# Fitting a nanobody to a pyrimidine/purine nucleoside phosphorylase

How do you grip a surface made mostly of β-strands? This site, on a pyrimidine/purine nucleoside phosphorylase from Pseudomonadota, mixes aromatic side chains with serines, threonines and exposed backbone. A binder has to cover the greasy parts while replacing the hydrogen bonds that the polar parts make with water.

Every structure and binding outcome here is computed, and none has been measured.

Target: MTEKALIEGVSVAKEANVYFGGKCVSHGITLADGSRKSVGVIMPATLTFTTGAPEVMEIVAGACSVRMGGEAEWRNFEAGQTFNVAGSSSFDIQVVGSPMHYVCHFG

Starting nanobody: QVQLVESGGGLVQVGGSLRLSCVVSGSIFSYFAIGWYRQAPGKRREMVADIMSSDSTDYAGSVKGRFTISRDNAKKTSYLQMNNVKPEDTGVYYCRLPSFEGYWGQGTQVTVSS

Backbone model:
């Protein structure tokens, strides 16, 4: 990891968000302007997440396949790519082999 | 906005049965996952069961074989069927919509009496 791979000047929630028995774990962060993000890891698994507000998923390391709610097709994403999830929606995310690391941007 | 409301808690005798319900309301896609958690006095909230959009389920070892999670997508409702309850099942039961925003219900109390 280089200095450029950092989110600086944030408050980090000490208690992790744990999903699906530990297959996904994240920490919420709050930026200086009050905006919120989360930084997390998804272990090899196929999981379903729901959105209230829209989200942008930034893939930091590893890879995943994503299928949006109501769609049949899976799309592949790897480090450096993003995908958008509409509000009031869901997505399935599949990680195979190695853990996938992400930043979730809300709104 | 999304809201989750649990119901069906109460007093149940050891070895008895109880069914909890979780109704999800608000602007939400009807194709969703749901988790059930519980918290005993003085303990951390722990996972009890999960059901994925695919209907795949997973259970905590302490409840496997005794509890069954299910979902009715048309009613946006999840059920937790608790059979052969034990004193250690006492606690507040919460449903959770797995989302990065964090949606939890208010909880419903289950008390197992001997």
């Amino acid at each position: 990891m280089t200095e450029k791979a950092l989110i600086e000047g944030v408050s980090v929630a000490k208690e992790a968000n744990v999903y699906f028995g530990g297959k996904c774990v994240s920490h919420g962060i709050t930026l200086a302007d009050g905006s919120r993000k989360s930084v997390g890891v998804i272990m090899p698994a196929t999981l379903t997440f729901t959105t209230g507000a829209p989200e942008v998923m930034e893939i930091v390391a590893g890879a995943c396949s994503v299928r949006m709610g109501g769609e049949a097709e899976w799309r592949n994403f790897e480090a450096g790519q993003t995908f958008n999830v509409a509000g009031s929606s869901s997505f399935d995310i599949q990680v195979v082999g190695s853990p996938m690391h992400y930043v979730c941007h809300f709104g | 906005q999304v809201q989750l409301v649990e119901s069906g808690g109460g007093l149940v005798q050891v070895g008895g049965s109880l069914r909890l319900s979780c109704v999800v309301s608000g602007s939400i896609f009807s194709y969703f996952a749901i988790g059930w958690y519980r918290q005993a006095p003085g303990k951390r909230r722990e996972m009890v069961a999960d059901i994925m959009s695919s209907d795949s389920t997973d259970y905590a070892g302490s409840v496997k074989g005794r509890f069954t999670i299910s979902r009715d997508n048309a009613k946006k409702t999840s059920y937790l069927q608790m059979n052969n309850v034990k004193p250690e099942d006492t606690g507040v039961y919460y449903c959770r919509l797995p989302s990065f925003e964090g949606y939890w219900g208010q909880g419903t109390q289950v008390t197992v009496s001997s």

Numbering is sequential along each chain, with no antibody scheme. Each trial changes the binder in the incumbent, the best design so far, and is compared with it.

## Trial 1: L97S/F100I/Y103T

Computationally, L97S/F100I/Y103T binds far worse than the starting design. All three changes are in CDR3, where L97 rests on target T50, Y103 grazes target G52, and F100 sits among target Y19, F49, E55, M57, Y102, C104 and F106. The variant has no reliable pose. Isoleucine may underfill that largely hydrophobic pocket, but the other changes could contribute.

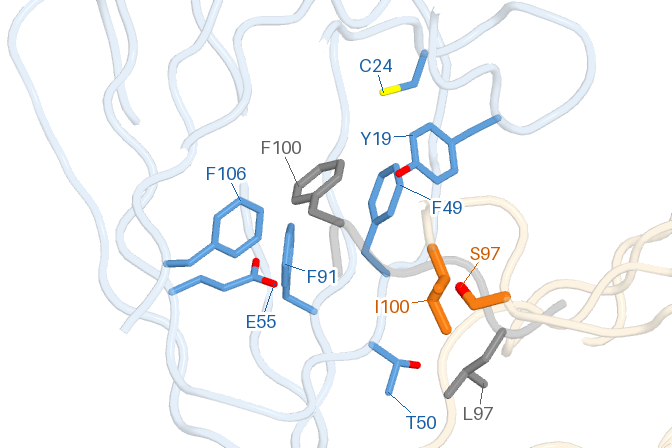
F100I and L97S near target Y19, F49, T50 and F106, laid onto the earlier pose, with old side chains gray, new ones orange and target residues blue. Only one of the repeated predictions is pictured each time, with dashes for its possible hydrogen bonds; only those that persist from model to model count as bonds in the text.

## Trial 2: F29T/F32W/F100Y

The F29T/F32W/F100Y variant will presumably bind much more weakly than the incumbent. In CDR1, threonine replaces a ring lying on target G69, G70, S89 and S90, while tryptophan enlarges a residue that only brushes target T50. F100Y adds a hydroxyl that could be costly to bury. With no dependable pose, these effects cannot be separated.

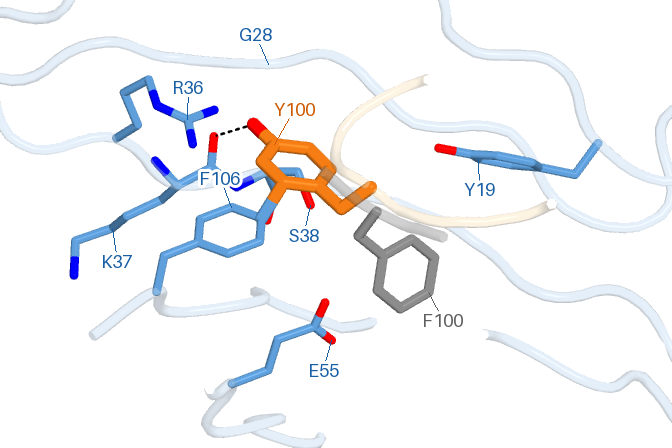
F100Y with target Y19, R36, E55 and F106.

## Trial 3: Y31R/P98I

What Y31R/P98I does to predicted binding is strengthen it. In CDR3, I98 keeps proline's contact with target F20 and its backbone hydrogen bond to target T50, and also reaches target F49. In CDR1, position 31 loses its backbone bond to target S90, leaving arginine without a steady partner.

Elsewhere, binder A33 gains a backbone bond to target T50 and F100 reaches target C24, while binder D50 and S53 lose contacts. Better hydrophobic packing at 98 is a plausible cause, though neither change is tested alone. Both carry forward.

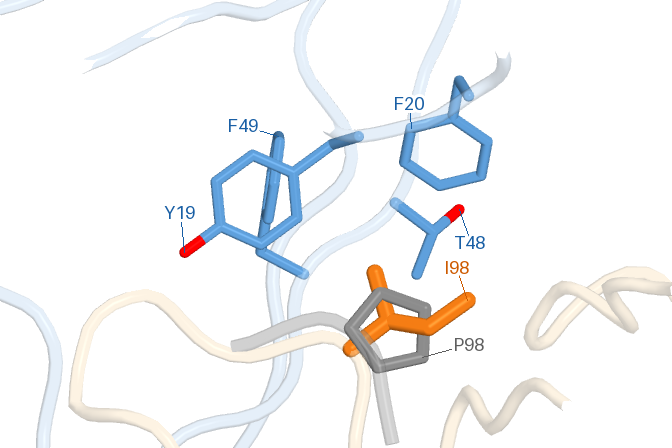
P98I with target Y19, F20, T48 and F49.

## Trial 4: S27T/F32Y

In this model, S27T/F32Y appears to leave the binder far worse at binding. In the incumbent's CDR1, S27 hydrogen-bonds to target S88 through both backbone and side chain, and F32 skims target T50. Adding just a methyl and a hydroxyl leaves no trustworthy pose, which suggests that at least one position is tightly constrained.

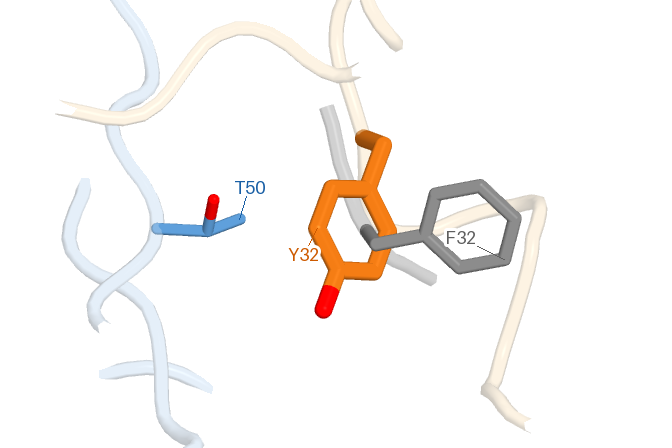
F32Y beside target T50.

## Trial 5: F32L

With F32L, the binder is predicted to hold the target much less firmly. Leucine loses only a glancing contact with target T50, and binder S99 picks up packing there. However, binder S27 loses its bonds to target S88, and F29 leaves target S89. I infer that residue 32 helps position CDR1, and that leucine's shape does this poorly.

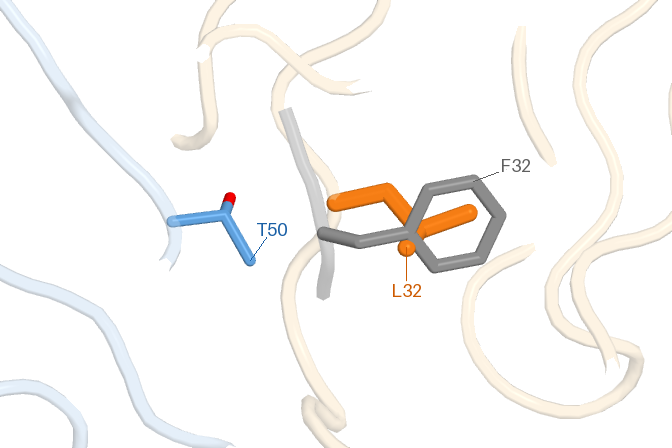
F32L beside target T50.

## Trial 6: M52W/S99L/Y103A

For M52W/S99L/Y103A, predicted binding worsens sharply. CDR2's M52 lies across target F20, L47 and T48, where a rigid indole may not fit. In CDR3, S99 bonds to target Y19 through its backbone, and Y103 rests on target G52. No credible pose emerges to show which change matters.

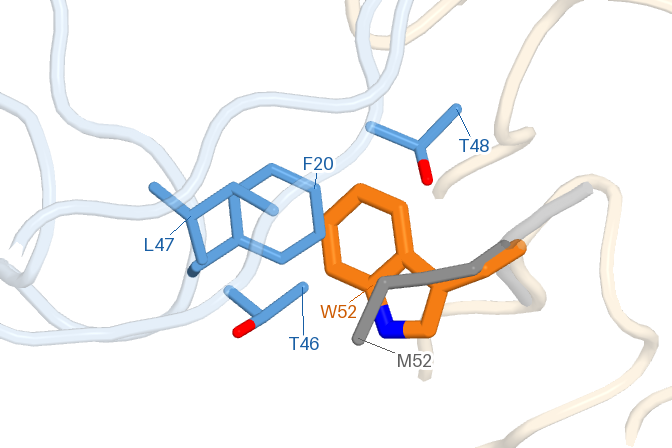
M52W, laid onto the earlier pose, with target F20, T46, L47 and T48.

## Trial 7: I28V/F32M/I98M

Computationally, I28V/F32M/I98M compares favorably with the incumbent. M98 trades target F49 for Y19 while keeping target F20 and the backbone bond to target T50. Binder D50 also regains target F20. In CDR1, V28 touches target T50 more lightly than isoleucine does, and M32 grazes it as phenylalanine does.

Flexible methionine may settle well between the target's aromatic rings, although the credit belongs to the set. Position 32 evidently need not be aromatic in this context. All three changes carry forward.

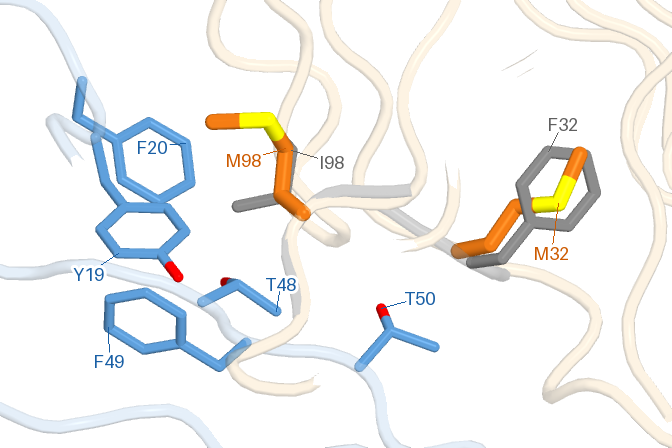
I98M and F32M with target Y19, F20, T48, F49 and T50.

## Trial 8: M32S/R96M/E101L

The M32S/R96M/E101L variant is expected to bind far more weakly. In CDR3, M96 still packs on target Y19 but loses arginine's hydrogen bond to the backbone of target V18. L101 keeps target F106 but gives up glutamate's bonds to the backbone of target G52 and A53. S32 still skims target T50, yet binder S27 detaches from target S88.

Removing the like charge near target E55 does not rescue the set, nor does a new bond from binder Y103 to target G52. The lost polar contacts probably matter more.

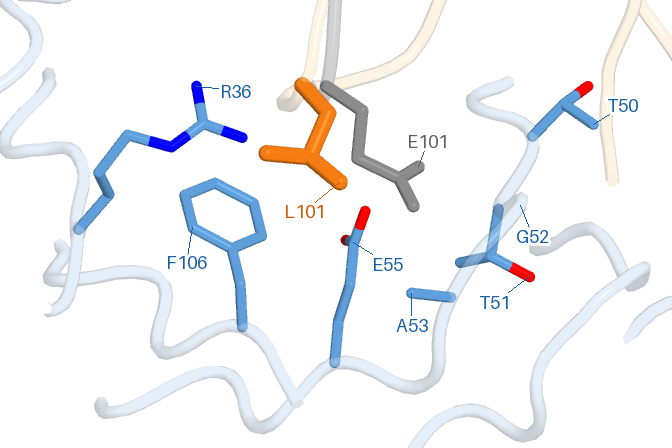
E101L with target G52, A53, E55 and F106.

## Trial 9: S27R/V28N/F29L

What S27R/V28N/F29L does to modelled binding is weaken it. R27 swaps serine's bonds to target S88 for packing there and a bond to the backbone of target T51. N28 has no steady contact, and L29 abandons the ring's patch on target G69, S89 and S90.

Binder S53 gains hydrogen bonds and D58 forms a salt bridge with target K23, but A33, S99 and F100 lose contacts. The binder seems to shift when CDR1 is rebuilt.

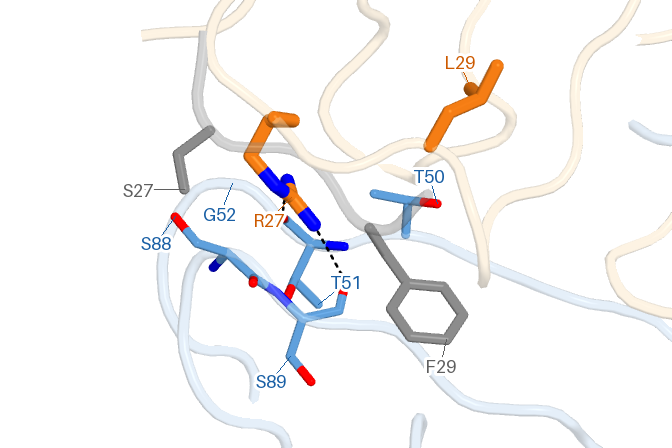
F29L and S27R with target T50, T51, S88 and S89, the old binder laid onto the new pose.

## Trial 10: R96S/L97A/Y103H

In this model, R96S/L97A/Y103H makes a poorer binder. S96 loses arginine's hold on target V18 and Y19, A97 exchanges packing on target T50 for a backbone bond, and H103 only grazes target T51 and G52. Binder S27 again loses target S88, so trimming CDR3 may disturb the seating of CDR1 too.

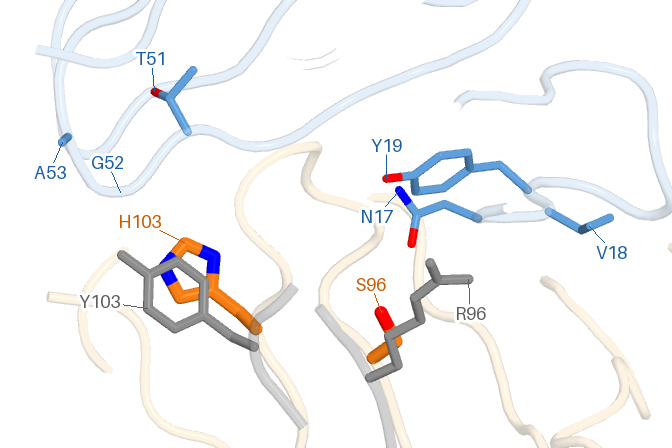
R96S and Y103H with target V18, Y19, T51 and G52.

## Trial 11: F29Y

With F29Y, the binder is predicted to hold the target more firmly. The CDR1 ring stays on target G69, S89 and S90, and tyrosine adds a hydrogen bond to the backbone of target G70. The likely benefit is a hydroxyl that finds a partner without sacrificing packing. This single change carries forward.

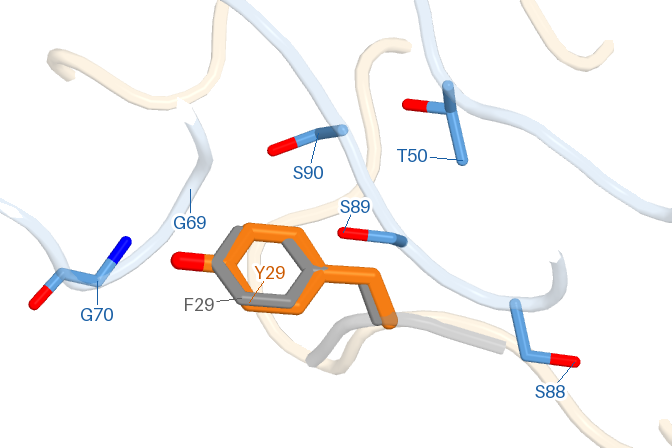
F29Y with target G69, G70, S89 and S90.

## Trial 12: V28Y

For V28Y, computed binding falls steeply. Valine lightly touches target T50 and S88, tyrosine brushes only the latter, and binder S27 loses its side-chain bond to target S88. The bulky ring may distort CDR1, but these small contact changes do not fully explain so large a drop.

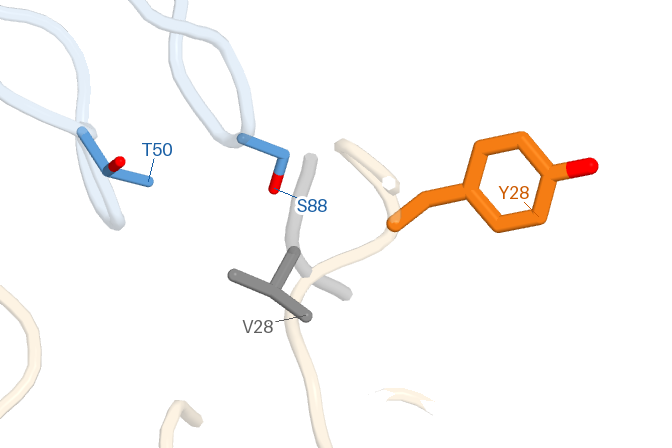
V28Y with target T50 and S88.

## Trial 13: R96F

Computationally, R96F binds far worse than the incumbent, and it has no reliable pose. Phenylalanine could in principle pack on target Y19, but it cannot donate a hydrogen bond to the backbone of target V18. Methionine and serine also lack that bond in their trials, so arginine's long reach and polar tip both seem useful.

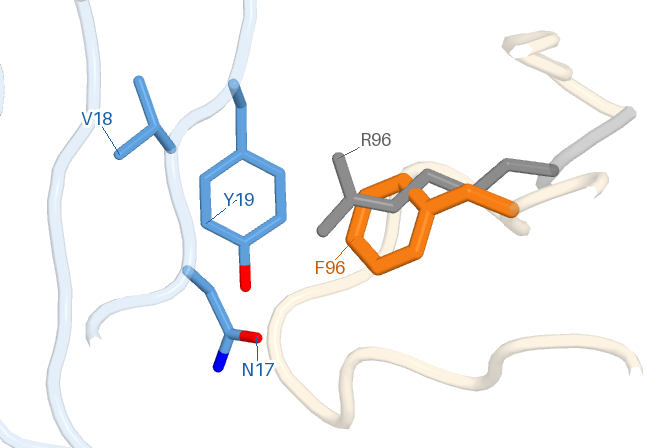
R96F with target N17, V18 and Y19.

## Trial 14: M52V/M98Y/E101V

The M52V/M98Y/E101V variant will presumably bind much more weakly. V52 shortens a side chain spanning target F20 and T46 through T48. Y98 brings a rigid ring to target Y19 and F20, and V101 cannot make glutamate's bonds to target G52 and A53. Any of these could explain the absence of a convincing pose.

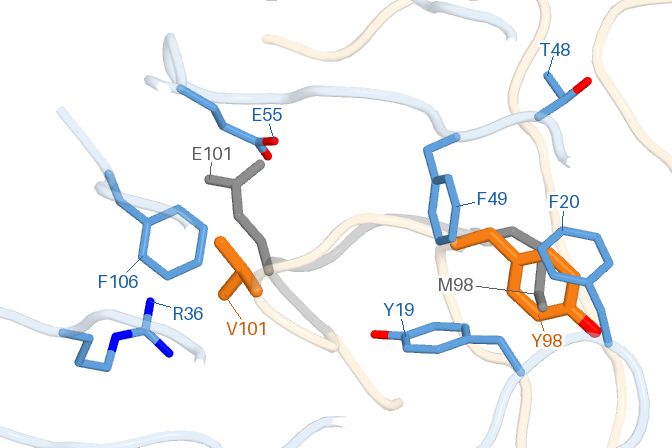
M98Y and E101V with target Y19, F20, E55 and F106.

## Trial 15: S53G

What S53G does to predicted binding is leave it about as it is. This CDR2 serine only skims target T48, S90 and D92. Glycine makes a backbone bond to target T48, while binder F100 loses target C24. The serine side chain seems to contribute little here, and the incumbent stays.

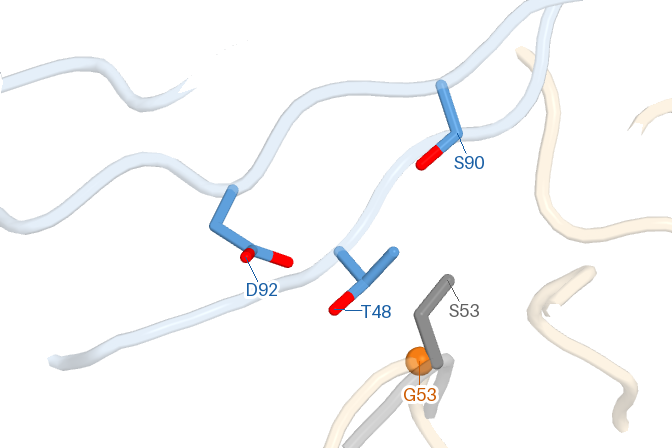
S53G with target T48, S90 and D92.

## Trial 16: S27K/L97H/M98S

In this model, S27K/L97H/M98S leaves the binder far less able to bind. K27 replaces the small serine bonded to target S88, H97 puts a polar ring where leucine meets target T50, and S98 withdraws hydrophobic bulk from target Y19 and F20. No dependable pose remains to apportion the loss.

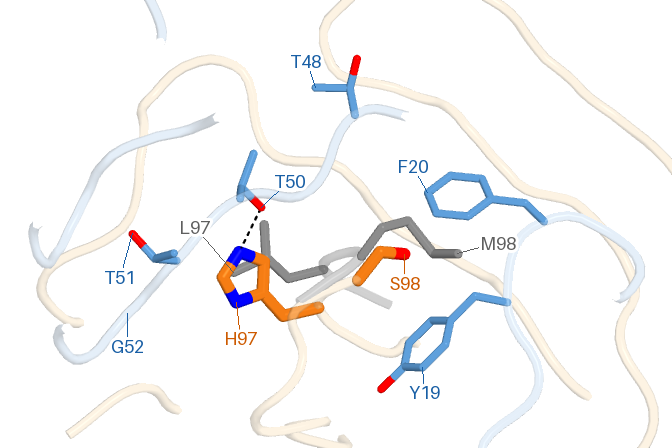
M98S and L97H with target Y19, F20 and T50.

## The resulting design

The best design comes from trial 11 and carries I28V/F29Y/Y31R/F32M/P98M. It has a confidently modelled interface and is predicted to bind far better than the start.

Final nanobody: QVQLVESGGGLVQVGGSLRLSCVVSGSVYSRMAIGWYRQAPGKRREMVADIMSSDSTDYAGSVKGRFTISRDNAKKTSYLQMNNVKPEDTGVYYCRLMSFEGYWGQGTQVTVSS

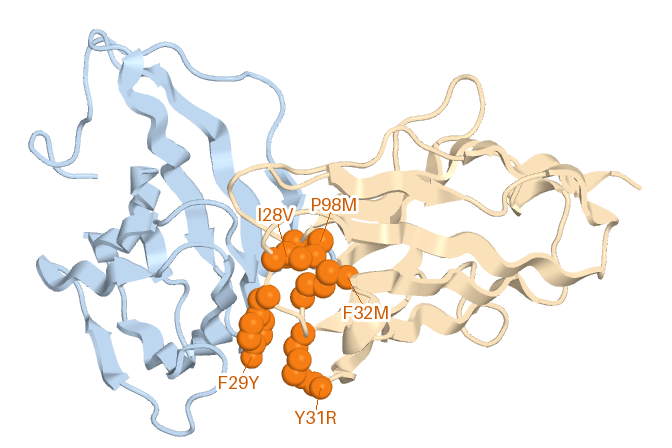
The final complex, with the target pale blue, the binder pale orange and side chains differing from the start as orange spheres.

## What this target wants

The predictions favor a hydrophobic CDR3 center with polar contacts on either side. Binder F100 fills the pocket around target Y19, F49 and F106, M98 covers target Y19 and F20, and L97 rests on target T50. Flanking them, R96 and E101 hydrogen-bond to target backbone. In CDR2, flexible M52 lies along the target's T46 to T48 strand. Of these positions, only 96 is tested alone, so the other preferences are less certain.

In CDR1, the models favor a small serine at 27 for target S88 and tyrosine at 29 to reach target G70. The better designs have a modest aliphatic residue at 28 and phenylalanine or methionine at 32.

The predictions argue against tyrosine at 28, leucine at 32, and exchanging the polar tip of 96, and probably 101, for hydrocarbon. They also advise against treating a light contact as a free position: binder residue 53 tolerates glycine, but 28 and 32 touch the target just as lightly and prove very sensitive.